User: The target is 2-hydroxymuconate tautomerase.

Target sequence: MPNILIKVPTGAFSDQQRARLLTRVSETAIAHERIGNDPRQRSLCWVLIEEVRAADWTCGGLGVHAHAIPCIVMVKVPAGVLDEQMRKDYVLGLHQAIEESAEPDDGRMLMTSIQLTDIPDGTWGANGSLWRLADFTRAAGYRHLLPGA

Starting minibinder sequence: DDKIPDNAKVIYLGNKIFVFMDPKLNGNDATLVAAFNLDTGILEIKIVVEDKDGKKYSHFLYDKKSGEIEFIKKNISKKDAKRVARLTLKVAGF

Here is the predicted structure of the unmutated complex.
């Protein structure tokens, strides 16, 4: 079950680009966390876009919005779902999903900062109950963690 | 033409150095953003040059090791692209 927050400057993406961003990041997360293909399993992947005024965003104290698209992506994943290689692939996949969502090329440079955070087992609540890795595994259908994987 | 603009900005993020500047190219105003990949040695440049005929956008890769240029979109000469790439690397600290 990932919760994914995407922070971008206001106006950096058009309505169509934001729609693509939501779809492509969801598909990327489902693939890289090896979530099952059942709609009930896929619905555990939550992706939100949070826009920040360009005037309120600096990189090293500098305004960059005329030349660049800075993006912060915060991914929260239950501890035990990802290993080191999966994290490497996931970060690359997310960067590529954002890059493709920003098409066509308009002369700006994409800059991504992507954080993958493991949530300690037993510290994530779902609909008023604390879930453990076994609960997440049954609900999401993590193909690499199910019996017979 | 090889003068570093007063308003050049350099931002370090992970394995990349980003450069933002408004250089001169053959006396023409230009707007440049670039990313230098420290792992691969590849410099990616997006540059708009305004000359008497209007604004012209180019997008290219420069390999620091080989000195070779790969154009994705070409509206400047290879010679000028190499000059701009070397200036950009100088701004980035190379």

All structures and binding outcomes here are computed predictions, not measurements. Does the mutation F18Y make the binder stick better to the target?

Reply: No, predicted binding stays roughly where it was. On the binder's second strand, either ring lies against target M109 and M111, so the added hydroxyl seems to offer these methionines little. Binder D22 also gains a hydrogen bond to target H67, without evident benefit. The starting design stays.

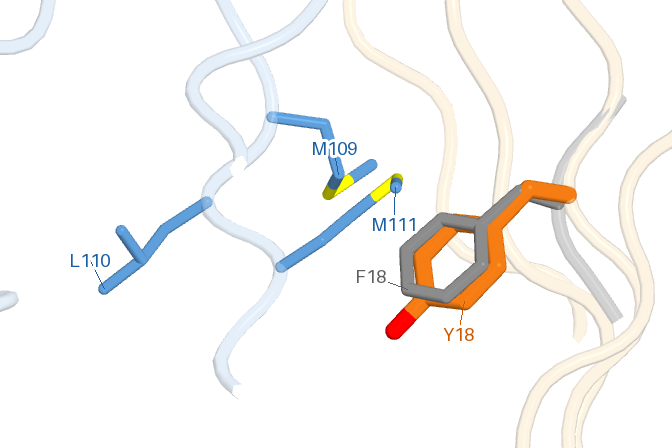
F18Y, with the old side chain in gray, the new one in orange and target M109, L110 and M111 in blue. Only one of the repeated predictions is pictured each time, with dashes for its possible hydrogen bonds; the text goes by what most predictions agree on, which may be fewer bonds.

User: With E68K, does the binder become less sticky toward the target?

Reply: No, it is predicted to be about equally sticky. Neither side chain at this sixth-strand position keeps contact with the target, which probably explains why reversing the charge matters so little. The bond from binder D22 to target H67 appears here too. The mutation is not kept.

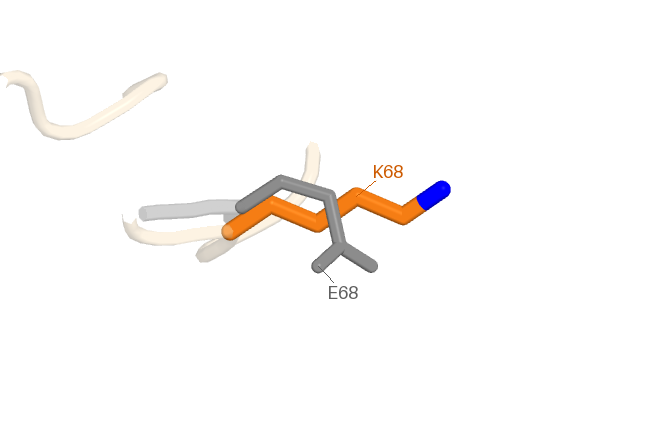
E68K, with no target residue close enough to draw.

User: Does the H59K mutant bind less or more avidly than the best design so far?

Reply: About equally avidly, in the prediction. H59, on the binder's fifth strand, hydrogen-bonds to target D105, and lysine turns this into a salt bridge. Pairing opposite charges may simply trade one polar interaction for another of similar worth. H59 stays.

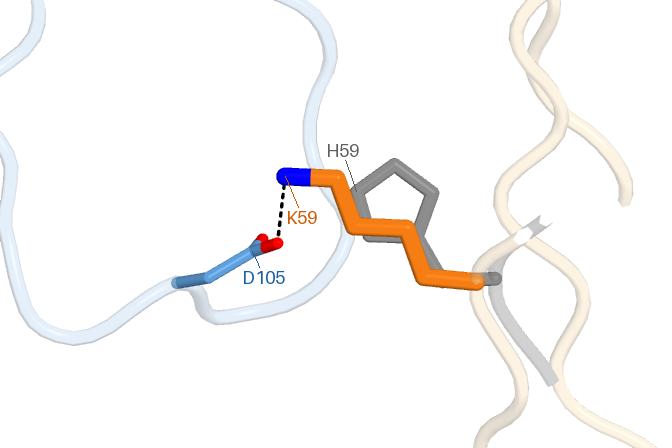
H59K beside target D105.

User: After K46F, does the binder bind more or less avidly?

Reply: Far less avidly, the prediction suggests. From the fourth strand, binder K46 forms a salt bridge with target D105, hydrogen-bonds to the backbone of R108 and lies along G107, R108 and M109. Phenylalanine can supply neither the charge nor the hydrogen bond, a likely reason for the loss. The mutant cannot be placed reliably on the target, so its contacts are unknown. K46 stays.

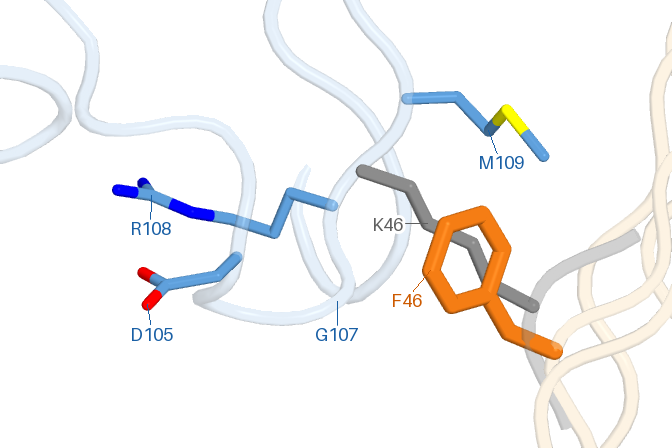
K46F with target D105, G107, R108 and M109.

User: Would you expect K64V to destabilise the complex?

Reply: No, predicted stability stays about the same. Binder position 64 sits in a loop, where neither lysine nor valine makes lasting contact with the target. A hydrophobic side chain presumably has nothing to cover there, and the mutation is set aside.

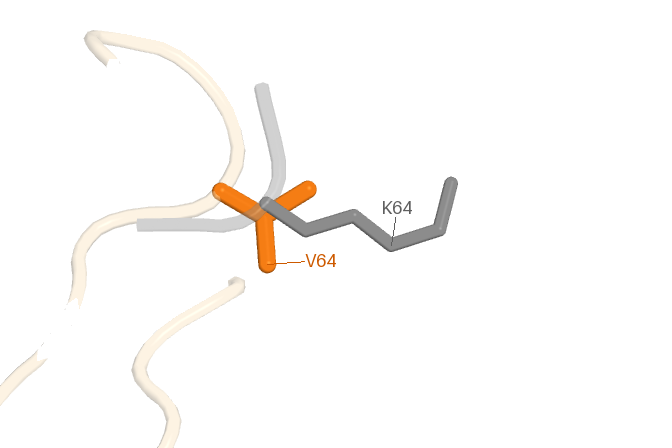
K64V, with no target residue near enough to show.

User: How would you describe the impact of F18W on binding?

Reply: Negligible, by prediction. Tryptophan meets target M109 and M111 just as phenylalanine does. Elsewhere, binder A35 loses contact with target M109, while binder D22 gains its bond to target H67. The site seems to accept different aromatic rings without rewarding extra size, so F18 stays.

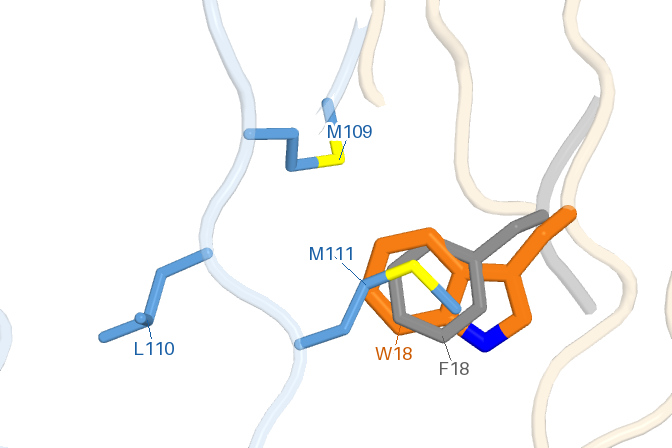
F18W beside target M109, L110 and M111.

User: Does T31R make the binder stick better?

Reply: Yes, it improves predicted binding. T31, on the binder's third strand, only grazes target H67, whereas arginine rests against it. The longer side chain probably helps by covering more of the histidine ring. Binder D22 also bonds to that histidine, but this bond appears in neutral mutants too and is unlikely to explain the gain alone. T31R is carried forward.

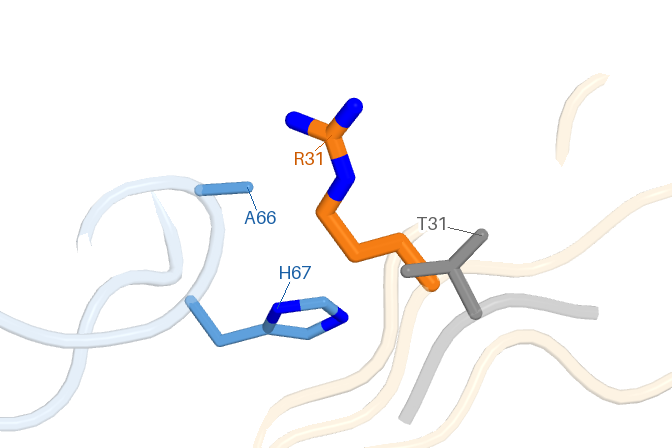
T31R with target A66 and H67.

User: With V33I added, does the binder become less sticky?

Reply: Yes, it is predicted to be less sticky than the best design so far. V33, on the binder's third strand, touches target H67, R108 and M109. Isoleucine keeps H67 and M109 but exchanges R108 for A68. Its extra carbon may disturb an already snug fit, and V33 is retained.

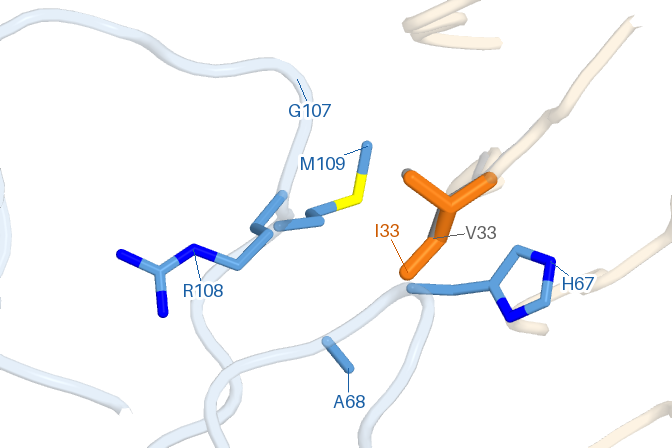
V33I among target H67, A68, R108 and M109.

User: Does the L32N mutant bind less or more avidly than the best design so far?

Reply: About equally avidly, as modelled. Both leucine and asparagine merely brush target H67. Side chains alternate sides along a strand, so this one, between binder R31 and V33, probably points away from the interface. L32 stays.

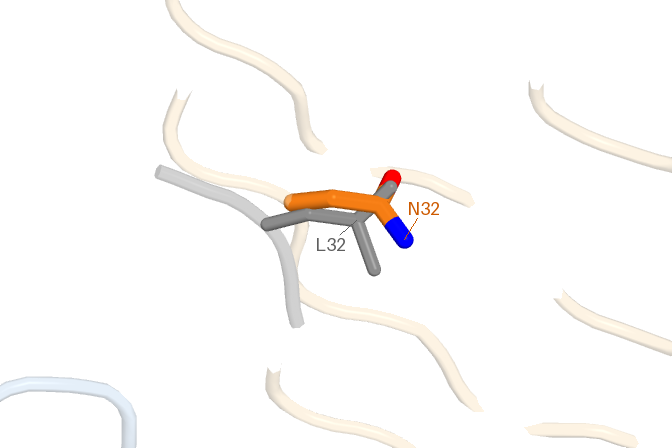
L32N, with no target residue close enough to appear.

User: After V33W, does the binder bind more or less avidly?

Reply: Far less avidly, according to the prediction. Valine fits against target H67, R108 and M109, but with tryptophan no dependable arrangement of the complex emerges. Since isoleucine also does worse, the likeliest reading is that there is little room for anything larger than valine. V33 stays.

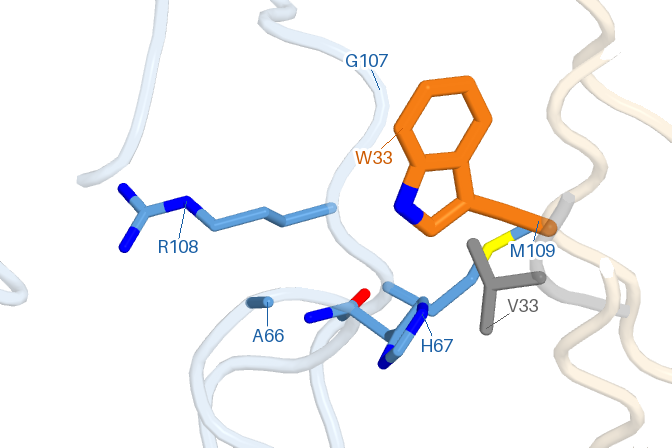
V33W with target A66, H67, G107, R108 and M109.

User: Would you expect F20Y to destabilise the complex?

Reply: Yes, the complex is predicted to be less stable. F20, on the binder's second strand, lies against target V64, H67, A68 and M111. Tyrosine touches the same residues, so the contacts do not explain the loss. One possibility is the cost of burying a hydroxyl in a largely nonpolar patch. The mutation is dropped.

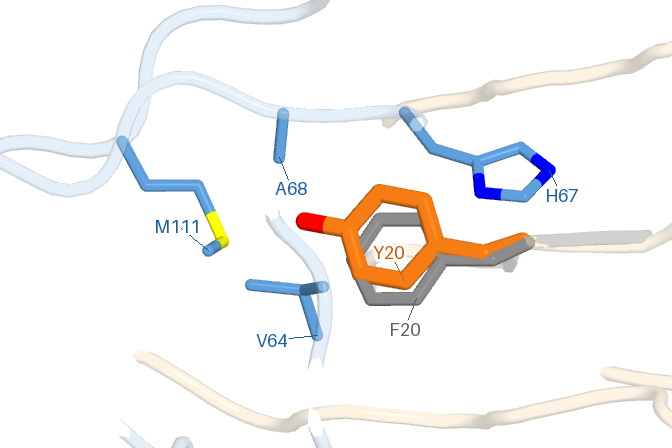
F20Y among target V64, H67, A68 and M111.

User: How would you describe the impact of Y57L?

Reply: Positive, in the modelled complex. Y57, on the binder's fifth strand, sits against target D105 and G107 and hydrogen-bonds to D105. Leucine gives up that bond but still touches both residues. The contacts alone do not account for the gain, though a compact nonpolar side chain may settle more easily against this target loop. Y57L is carried forward with T31R.

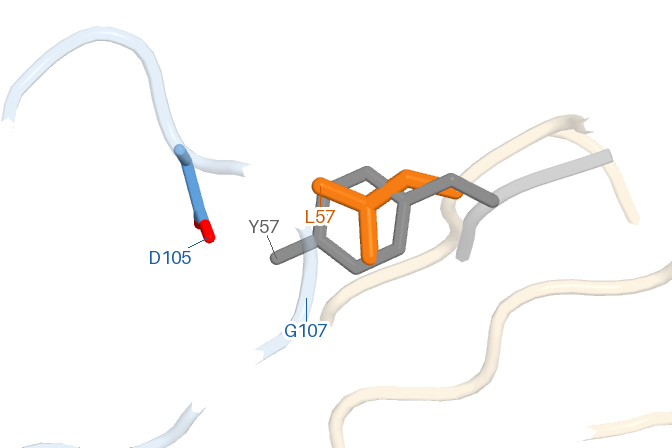
Y57L beside target D105 and G107.

User: Does K46R make the T31R+Y57L binder stick better?

Reply: No, it makes predicted binding worse. Arginine preserves the contact with target G107 and the hydrogen bond to the R108 backbone, but loses lysine's salt bridge and packing with D105. Binder I11 also loses touch with target L62. Positive charge alone seems insufficient, perhaps because arginine's longer reach and broader tip misplace it. K46 stays.

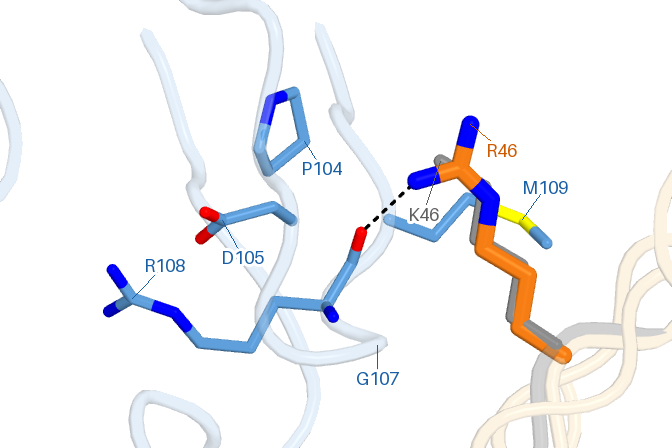
K46R with target D105, G107, R108 and M109.

User: With D22L, does the binder become less sticky?

Reply: Yes, it is expected to be less sticky. D22, in a binder loop, hydrogen-bonds to target H67, whereas leucine cannot and hardly reaches it. Binder R31 gains hydrogen bonds to the target backbone at A66 and G107, but these apparently do not compensate. A polar partner for the histidine seems preferable here, and D22 stays.

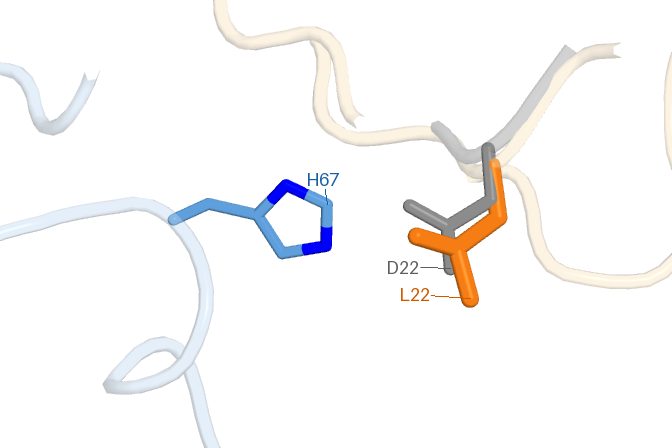
D22L beside target H67.

User: Does the F20L mutant bind less or more avidly than the best design so far?

Reply: More avidly, by prediction. Before the mutation, binder F20 contacts target V64, H67 and A68, and leucine keeps V64 and H67. Nearby, binder I11 switches from target L62 to V64, binder L13 reaches target M111, and the backbone of binder M21 hydrogen-bonds to target H67. A smaller side chain may let its neighbours settle closer, which also fits the poorer result with the larger tyrosine. F20L is carried forward.

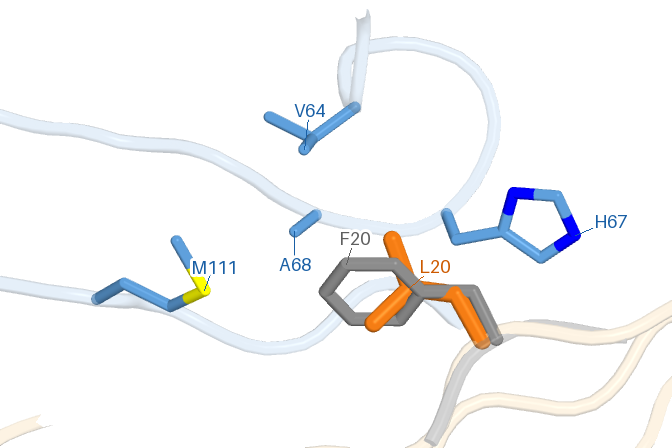
F20L among target V64, H67, A68 and M111.

User: After K46R on top of T31R+Y57L+F20L, does the binder bind more or less avidly?

Reply: Less avidly, the prediction indicates. Arginine still touches target G107 and M109 and bonds to the R108 backbone, but again loses the salt bridge and packing with D105. Binder L57 loses contact with that aspartate as well. The same loss in both backgrounds suggests that lysine's geometry suits this loop, and K46 stays.

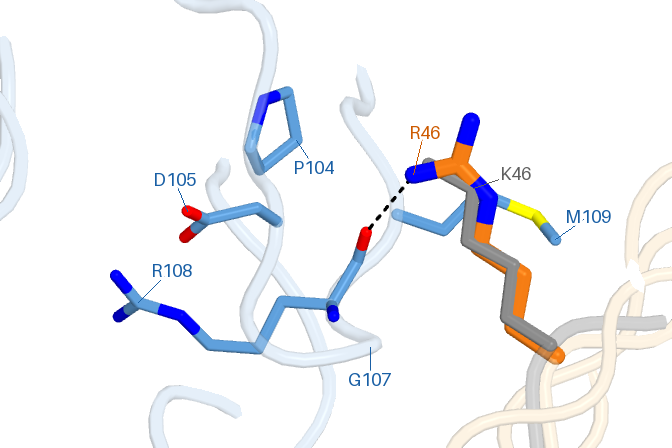
K46R beside target P104, D105, G107, R108 and M109.

User: Which design ranks highest overall?

Reply: T31R+Y57L+F20L, which is predicted to bind far better than the starting design and has a confidently modelled interface.

Its sequence: DDKIPDNAKVIYLGNKIFVLMDPKLNGNDARLVAAFNLDTGILEIKIVVEDKDGKKLSHFLYDKKSGEIEFIKKNISKKDAKRVARLTLKVAGF

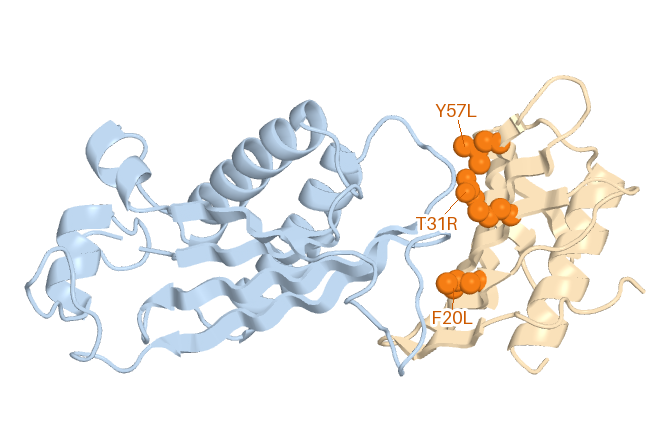
The whole final complex, with the target in pale blue, the binder in pale orange and the side chains changed by T31R+Y57L+F20L as orange spheres.

User: What does this target want from a binder?

Reply: At the target loop from D105 to R108, the predictions favor lysine at binder position 46, which pairs with the aspartate and bonds to the backbone. Beside it, leucine does better than tyrosine at position 57, despite giving up a hydrogen bond.

Around target H67, they favor a long arginine at binder position 31, a hydrogen-bonding aspartate at 22 and a small valine at 33, with the binder's M21 backbone also bonding to the histidine.

Over target V64, M109 and M111, they favor nonpolar cover from binder I11, L13, L20 and an aromatic residue at 18, where phenylalanine, tyrosine and tryptophan fare alike. Binder K9 meets target L62 and G63, and binder E44 meets target M109, but no mutant tests their importance.

The predictions argue most strongly against phenylalanine at binder position 46 and tryptophan at 33. They also disfavor leucine at 22 and the seemingly mild K46R, V33I and F20Y. The mutations tried at binder positions 32, 59, 64 and 68 make little predicted difference. Overall, the predictions favor side chains that fit closely, with a charge placed to reach target D105 and no added bulk at binder positions 20 and 33.